A binder for this site on RBE_1215, a putative ankyrin repeat protein from Rickettsia bellii, faces three kinds of chemistry at once. The target's helices present nonpolar side chains, a strand offers backbone hydrogen bonds, and charged groups lie scattered around both. The starting design, a 66-residue minibinder, meets this surface with its β-sheet, a helix and several loops.

Target sequence: MINLLRLVVYEKGIPLTYEEWDGGNALHVACGAGGSLKMVKFLVENNILTNIHKKSEKFGDTPLTLAISYDHHDIVDYFKQKFNITSVTLKDLDVIIDRVKANYRRYYNIKKYYENQSKK

Starting binder: MRLRVVDPYRRVPPDKIEEVRERMEEVARSVDSEVFLARFELDGRIARVLVDKDDRTVLVVRFEDA

Structure prediction before any mutation:
């Protein structure tokens, strides 16, 4: 049983084996909705999680493609500089396109809802 | 400091979001770092979060059985 404050708090200068208890997902989430460059820098610069090309199990998203998909220009620029990336690959674009297709259906349904509201 | 919990994948039940916020506000007062990771138990499951104190955000990373 983990107590209320059974915290593993990773701060500057603590051990870097986060992969062992997170499965490597924290960098993905930091690049998505609600994430930030500061969170990404914390993970990368402390060598907690550095694989910006690691594919998630469900959708094959990578930290890089998530940052692109969520329009985090600052995170994308950081990755390009830190990891010497000169271009987005065709594989990265395919992942982004698949996410766009899923979002299109969602936005289309939202639009239909409000069209019905305006017909009053 | 008032933190906002962001749970993009809806991993934490909505009725437990306030408890996550409260716990991380308490932790944030004692942690010196601007950004930190935290792992804690909530309802027999393990929550893992990233906290950015400047942005006042608790980002839910995982929430699963212990």
């Amino acid at each position: 049983m983990i107590n209320l404050l059974r915290l593993v708090v990773y701060e500057k200068g603590i051990p870097l084996t986060y992969e062992e208890w997170d499965g490597g997902n924290a960098l993905h989430v930091a690049c998505g909705a609600g994430g930030s460059l500061k969170m990404v820098k914390f993970l990368v610069e402390n060598n907690i999680l550095t694989n910006i090309h690691k594919k998630s199990e469900k959708f094959g998203d990578t930290p890089l493609t998530l940052a692109i998909s969520y329009d985090h220009h600052d995170i994308v620029d950081y990755f390009k500089q830190k990891f010497n990336i000169t271009s987005v690959t065709l594989k990265d674009l395919d992942v982004i396109i698949d996410r766009v297709k899923a979002n299109y259906r969602r936005y289309y349904n939202i639009k239909k809802y409000y069209e019905n509201q305006s017909k009053k | 400091m008032r933190l906002r919990v962001v749970d993009p994948y809806r991993r934490v039940p909505p009725d437990k979001i306030e408890e996550v916020r409260e716990r991380m506000e308490e932790v944030a007062r004692s942690v010196d770092s601007e950004v930190f990771l935290a792992r804690f138990e909530l309802d027999g499951r393990i929550a893992r979060v990233l906290v950015d104190k400047d942005d006042r955000t608790v980002l839910v990373v995982r929430f699963e059985d212990a």

All structures and binding outcomes here are computed predictions, not laboratory measurements. Each variant is made from the best design so far, called the baseline, and compared with it.

## Variant 1

R39I replaces an arginine in the binder's second strand that rests on target Trp21. D52S replaces a third-strand aspartate that hydrogen-bonds to target Ser36 and touches Met39. Where both are made, predicted affinity climbs, and the pair enters the baseline.

Ile39 lies against target Arg6 and forms backbone hydrogen bonds with Leu5 and Arg6. Ser52 keeps the Met39 contact, while binder Asp55 takes over the bond to Ser36. Strand pairing may contribute, but neither change can be credited alone.

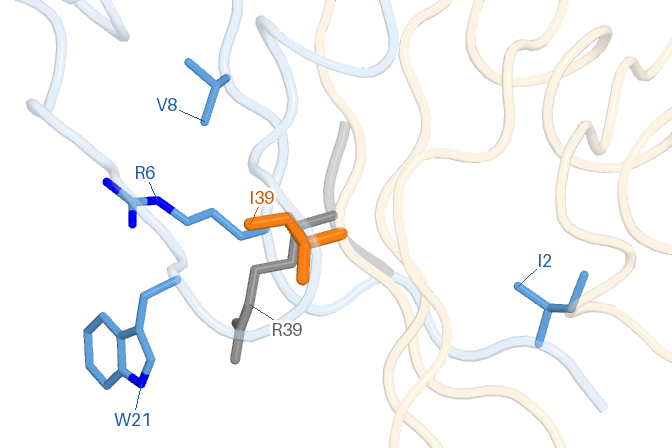
R39I, with the old side chain gray, the new one orange, and target Ile2, Arg6, Val8 and Trp21 blue. In every panel, a dashed line is a polar contact in that particular model; only those that persist from model to model count as bonds in the text.

## Variant 2

R23Y alters a helix residue touching target Ile2, A38E a second-strand residue grazing target Arg6, and V61T a fourth-strand residue against target Ala26 and Val29. This variant's predicted affinity sinks below the baseline.

Tyr23 adds target Leu4, Glu38 forms a salt bridge with Arg6, and Thr61 keeps the valine's partners. Binder Ser52 and Asp54 lose their packing against the target, which may outweigh these additions.

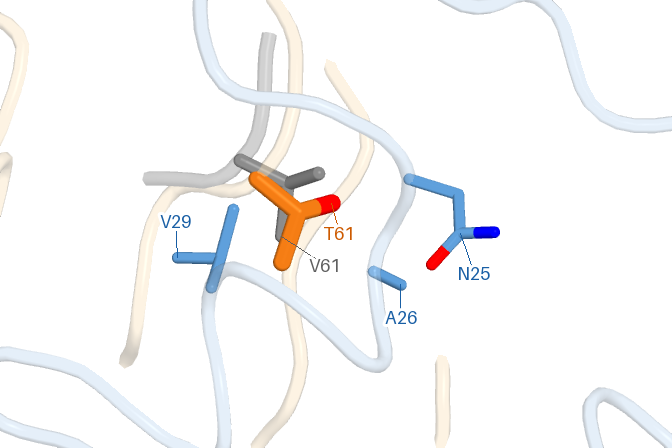
V61T beside target Asn25, Ala26 and Val29.

## Variant 3

L37P changes a second-strand leucine that pairs with the backbone of target Val8 and touches Phe42. In the fourth strand, R56P changes an arginine without a lasting partner, and L59H a leucine nestled against target Val29, Gly34 and Met39. The computed verdict is a large loss.

No reliable bound arrangement emerges. Proline lacks the amide hydrogen used in strand pairing, and histidine brings polarity to a nonpolar patch, so any of the three could be responsible.

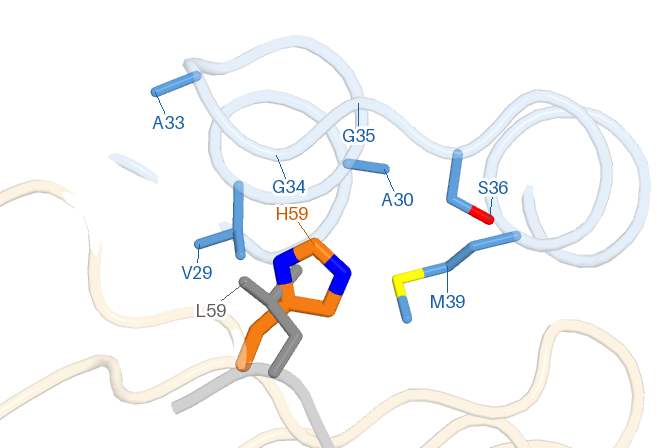
L59H among target Val29, Ala30, Gly34 and Met39.

## Variant 4

K16R alters a helix lysine with no regular target contact, and V61T again replaces the valine against target Ala26 and Val29. The pair is predicted to be neutral for binding and is not kept.

Arg16 only brushes target Met1, and Thr61 retains both contacts. Threonine has nearly the shape of valine, which probably explains the tolerance.

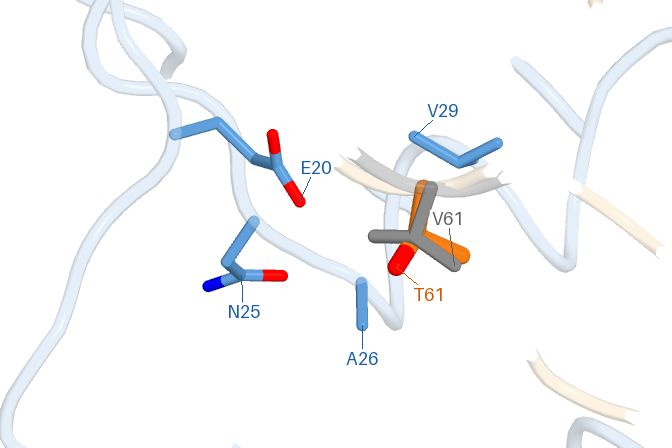
V61T with target Glu20, Asn25, Ala26 and Val29.

## Variant 5

D55E lengthens the loop aspartate bonded to target Ser36, and L59S shortens the leucine on target Val29, Gly34 and Met39. If both are made, the binder is expected to bind far worse.

The complex cannot be modelled with confidence. Ser59 is the likelier cause, since a small hydroxyl side chain cannot cover the nonpolar surface that leucine does.

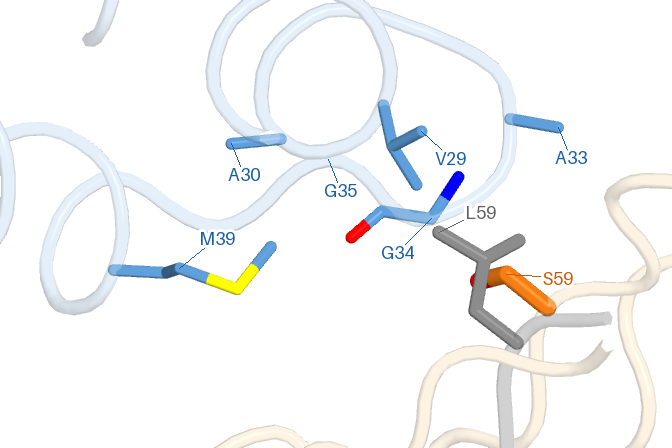
L59S near target Val29, Gly34 and Met39.

## Variant 6

L37M replaces the leucine on target Val8 and Phe42, and L59W the leucine on target Val29, Gly34 and Met39. With these in place, modelled binding drops sharply.

The binder finds no dependable placement. Both new residues are hydrophobic, so shape is the likely difficulty, perhaps the bulk of the indole ring.

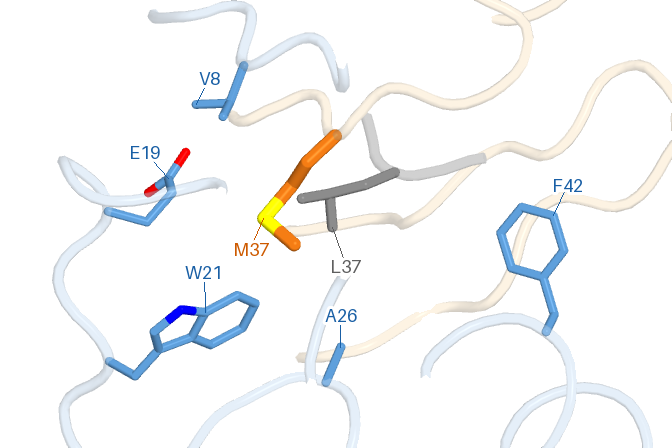
L37M with target Val8, Trp21, Ala26 and Phe42.

## Variant 7

V6E changes a first-strand valine skimming target Ala33 and Gly34, and R23Y the arginine on target Ile2. L37I and L59I swap the leucines on target Phe42 and Met39, respectively, for their isomer. Where all four are made, predicted affinity falls steeply.

There is no trustworthy structure to inspect. Isoleucine branches closer to the backbone and may fit poorly, although the new charge at binder position 6 could also matter.

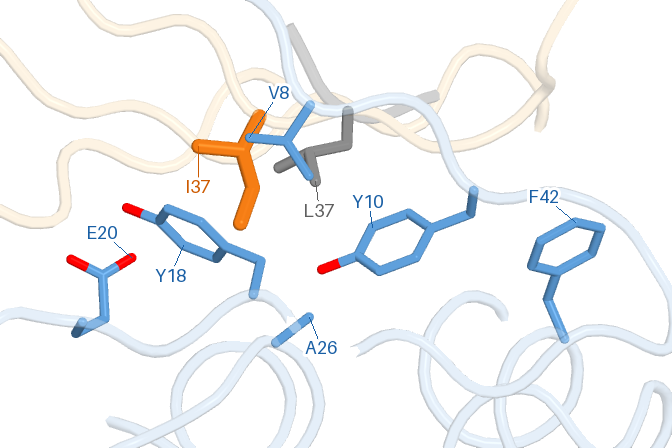
L37I with target Val8, Tyr10 and Phe42.

## Variant 8

R48D replaces a third-strand arginine lying on target Tyr18, T57K a fourth-strand threonine on target Met39, and V61T the valine on target Ala26 and Val29. This variant's predicted affinity rises above the baseline, and all three changes are carried forward.

Lys57 hydrogen-bonds to the backbone of target Gly34, Asp48 hardly reaches Tyr18, and Thr61 keeps its neighbours. Binder Leu59 also gains target Ala30. Since V61T appears neutral in variant 4, the benefit plausibly comes from position 48 or 57.

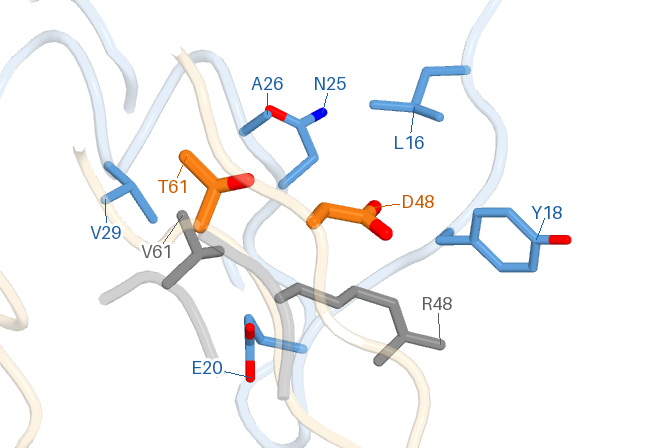
V61T and R48D with target Tyr18, Glu20, Ala26 and Val29.

## Variant 9

E34D and D54E alter two loop acids that touch target Lys38, Asp54 through a salt bridge. The computed verdict is no change, and the baseline stands.

Both new residues form salt bridges with Lys38, while binder contacts with target Glu11 disappear. Near this lysine, charge may matter more than side-chain length.

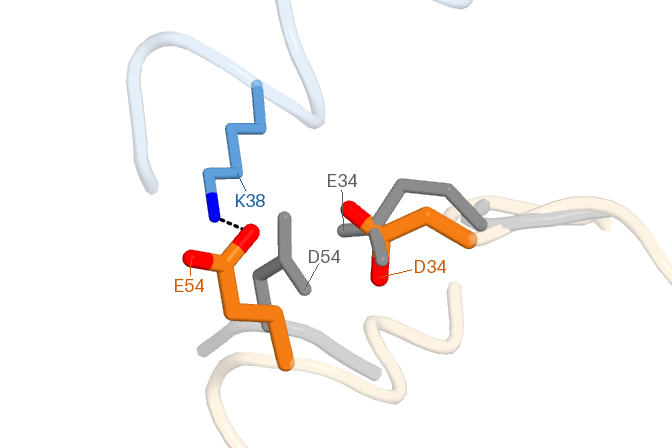
D54E and E34D around target Lys38.

## Variant 10

D32H changes a loop residue grazing target Glu11, and D55Q the aspartate bonded to target Ser36. L37V shortens a leucine that, in this baseline, pairs with the backbone of target Tyr10 and touches Tyr10, Leu16 and Phe42. Together they are predicted to hurt binding severely.

No convincing complex results. As in variant 7, a β-branched residue at position 37 is a suspect, but its effect is not isolated.

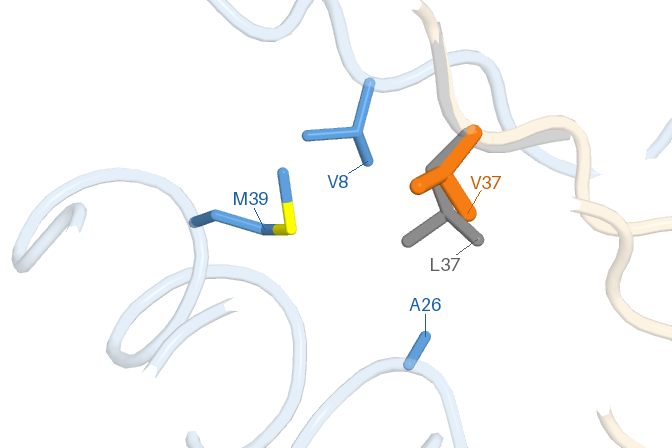
L37V with target Val8, Ala26 and Met39.

## Variant 11

R11Y replaces a loop arginine on target Trp21, and K16R the unengaged helix lysine. I39R reverts an isoleucine that now pairs with the backbone of target Val8 and touches Tyr10. If these are made, the binder is expected to bind about equally well, so they are not kept.

The binder shifts, with Tyr11 disengaged and Arg16 grazing target Met1. Arg39 pairs with the backbone of target Leu5 and Arg6, and its salt bridge to target Asp22 may offset repulsion from Arg6.

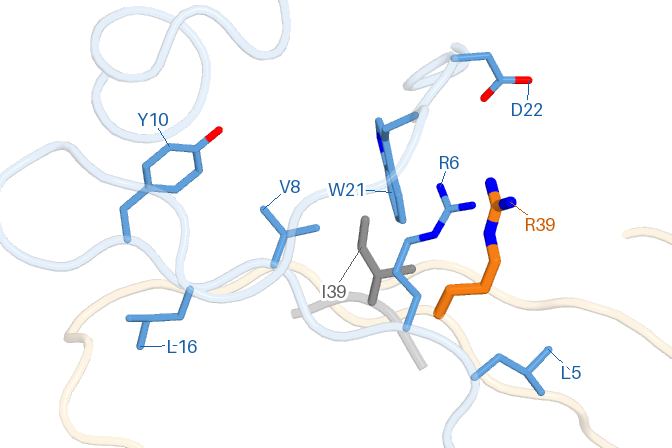
I39R with target Leu5, Arg6, Trp21 and Asp22.

## Variant 12

L37A trims the leucine on target Tyr10, Leu16 and Phe42, and D55E extends the aspartate bonded to target Ser36. A47I and R56G alter strand residues with no persistent target contact. With all four in place, modelled binding rises slightly, and this becomes the baseline.

Ala37 loses Leu16 but still touches Tyr10 and Phe42 and keeps its backbone bond to Tyr10. Glu55 retains Ser36 and reaches target Lys38, while Ile47 and Gly56 remain off the interface. Position 37 apparently does not need a large side chain.

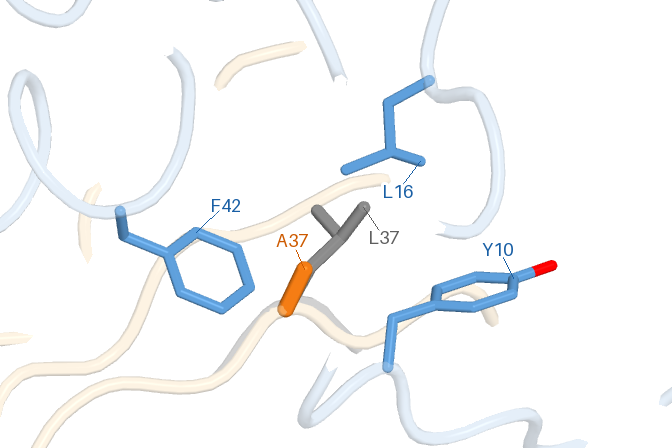
L37A with target Tyr10, Leu16 and Phe42.

## Variant 13

R11E reverses a charge now paired with target Glu20, and V35L enlarges a second-strand valine on target Lys38 and Phe42. I39R replaces the isoleucine on target Tyr10 and Leu16, and K57L the lysine bonded to the backbone of target Gly34 and Gly35. Where these are made, predicted affinity plunges.

The binder's position becomes uncertain. Glu11 cannot form a salt bridge with Glu20, and a leucine side chain cannot donate hydrogen bonds, so lost polar anchors are a plausible cause.

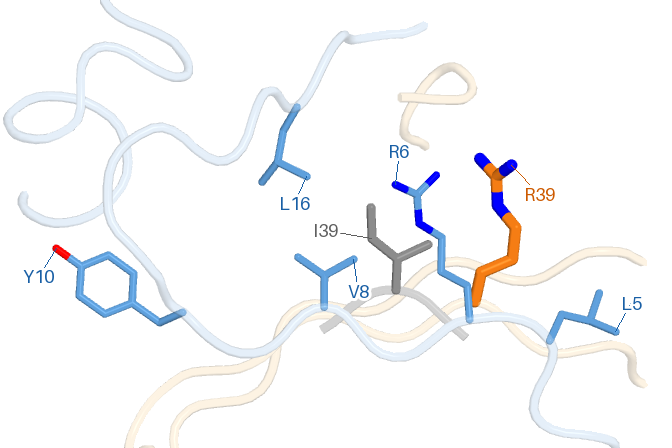
I39R with target Arg6, Val8, Tyr10 and Leu16.

## Variant 14

R11E, V35L and I39R recur at the positions facing target Glu20, Phe42 and Tyr10, respectively. They are joined by L50F, at a third-strand leucine against target Met39, Phe42 and Leu43. This variant's predicted affinity sinks far below the baseline.

Leu35 and Phe50 keep their predecessors' partners, but the binder moves. Glu11 pairs with target Arg105, Arg39 pairs with target Glu20 while lying near Arg6, and binder Ala37 leaves Phe42. Extra bulk around Phe42 may displace the sheet, though the charge changes could contribute.

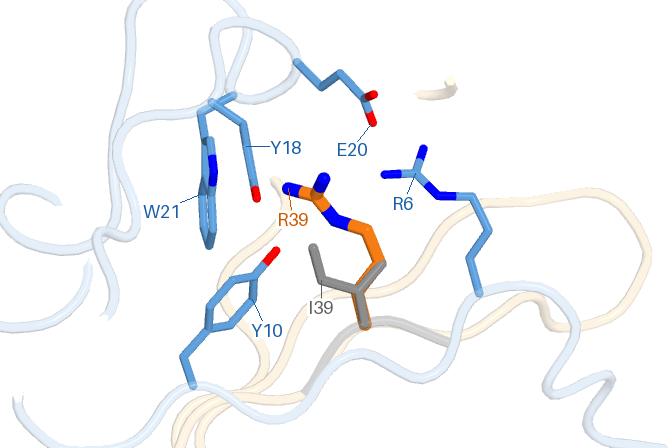
I39R with target Arg6, Tyr18 and Glu20.

## Variant 15

E22R and R23L change helix residues that have no stable target contact in this baseline. The computed verdict is no change, and neither is kept.

Arg22 stays free, and Leu23 brushes target Ile2 and Leu4. The binder shifts, its Val31 gaining target Leu7 and Val9 as its Ala37 loses the backbone bond to Tyr10. These exchanges may roughly cancel.

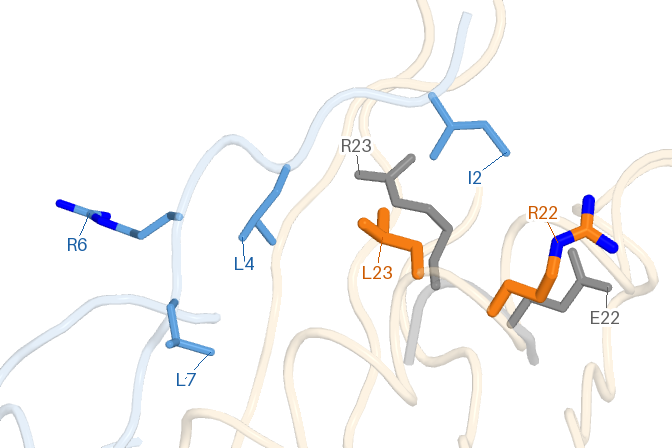
R23L and E22R near target Ile2, Leu4, Arg6 and Leu7.

## Variant 16

R11H replaces the partner of target Glu20, V31T and D32E alter loop residues beside target Glu11, and I39V trims the isoleucine on target Tyr10 and Leu16. The set is predicted to be neutral for binding, leaving the baseline as it is.

In a shifted complex, His11 meets target Trp21, Thr31 meets target Val9, and Glu32 makes a backbone hydrogen bond to Tyr10. Val39 pairs with target Leu5 and Arg6, suggesting that the strands can align in more than one way.

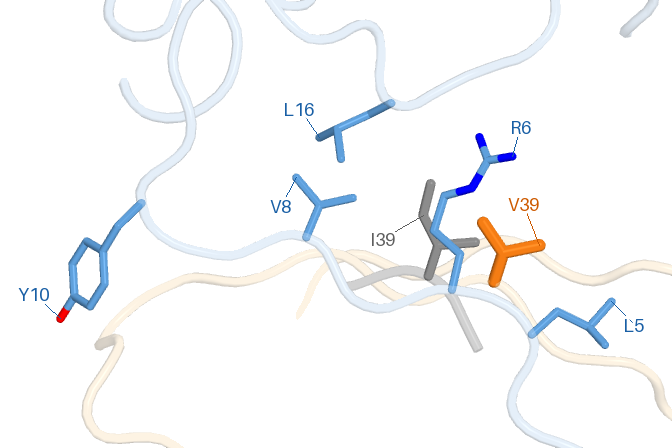
I39V with target Leu5, Arg6, Val8 and Tyr10.

## Variant 17

R10G and K16R alter loop and helix residues lacking steady partners, and D54E lengthens an acid paired with target Lys38. If these are made, the binder is expected to bind about as well, and they are not adopted.

Gly10 remains unengaged, Arg16 hydrogen-bonds to target Asn3, and Glu54 preserves the salt bridge. As in variant 9, either acid seems to serve.

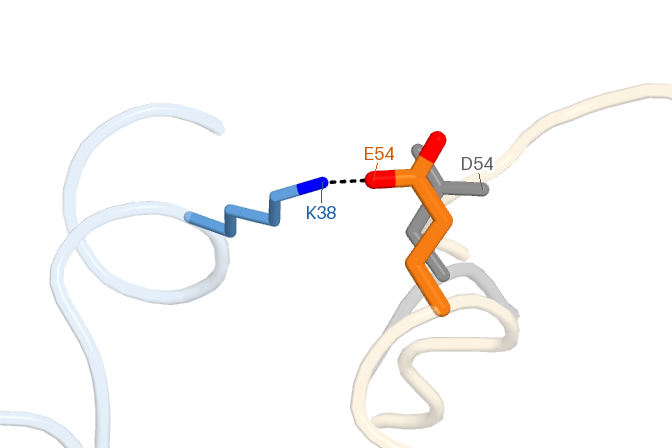
D54E beside target Lys38.

## Variant 18

I39Y replaces the isoleucine on target Tyr10 and Leu16, K57L the lysine bonded to target Gly34 and Gly35, and T61D the threonine on target Ala26 and Val29. With these in place, modelled binding drops sharply.

The binder repositions, and Tyr39 meets target Arg6, Tyr18, Glu20 and Trp21. Leu57 touches target Met39 without the lysine's hydrogen bonds, while Asp61 sits near target Glu20 and Asp22. Repulsion and lost bonds probably outweigh the tyrosine's contacts.

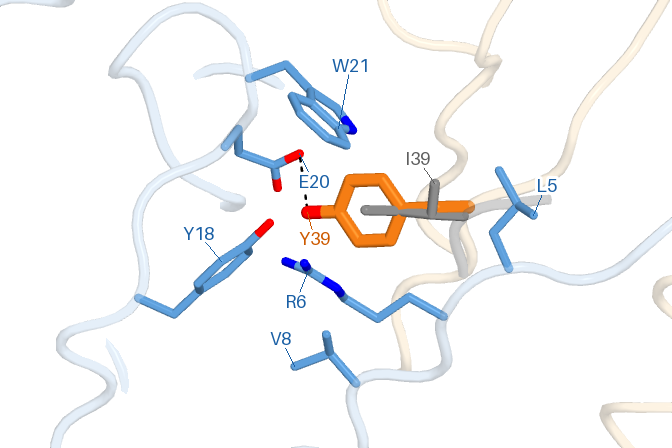
I39Y with target Arg6, Tyr18, Glu20 and Trp21.

## Variant 19

R11Y and D54W replace the salt-bridge partners of target Glu20 and Lys38. V35M changes the valine on target Lys38 and Phe42, and A38Y an alanine skimming target Leu7 and Val8. Where all four are made, predicted affinity falls steeply.

No credible binding geometry remains. Removing two charged partners while enlarging side chains on the pairing strand could explain this, but the causes cannot be separated.

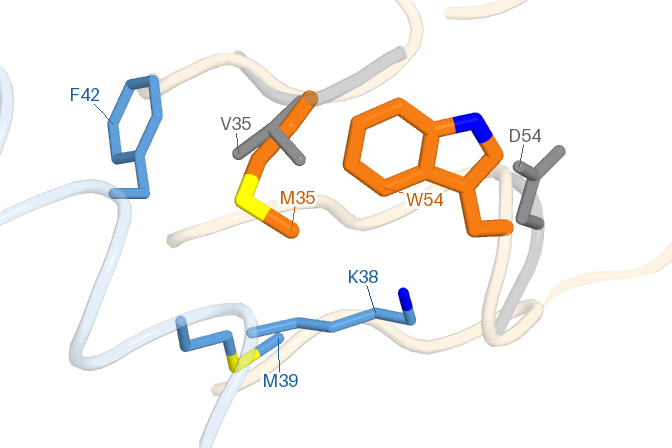
V35M and D54W with target Lys38, Met39 and Phe42.

## What the target asks of a binder

The best design is variant 12, which carries L37A, R39I, A47I, R48D, D52S, D55E, R56G, T57K and V61T. It is predicted to bind far better than the starting design, with moderate confidence in the modelled interface.

Final binder: MRLRVVDPYRRVPPDKIEEVRERMEEVARSVDSEVFAAIFELDGRIIDVLVSKDEGKVLVTRFEDA

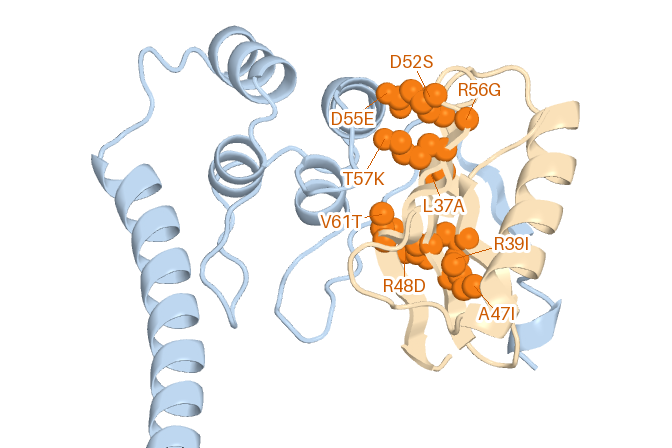
The final complex, with the target pale blue, the binder pale orange, and side chains that differ from the start as orange spheres.

The predictions favor a nonpolar centre of moderate bulk: binder Leu59 against target Val29, Gly34 and Met39, with binder Leu50 and Val35 around target Phe42. Every variant that replaces one of these three fares far worse, although each carries other changes too. Binder position 61 accepts valine or threonine against target Ala26 and Val29.

They also favor backbone pairing along the binder's second strand, with Ala37 opposite target Tyr10 and Ile39 opposite target Val8. Alanine or leucine suits position 37, while position 39 can accommodate valine or arginine with a change of alignment. Around the rim, the favored binder offers acids at 34 and 54 to target Lys38, an acid at 55 to target Ser36, and a lysine at 57 to the backbone of target Gly34 and Gly35. The salt bridge from binder Arg11 to target Glu20 appears dispensable.

On the evidence of combined changes, the predictions disfavor proline in the binder's strands, β-branching at 37, extra bulk at 35 or 50, a polar or reshaped side chain at 59, and negative charge at 11 or 61, near target Glu20.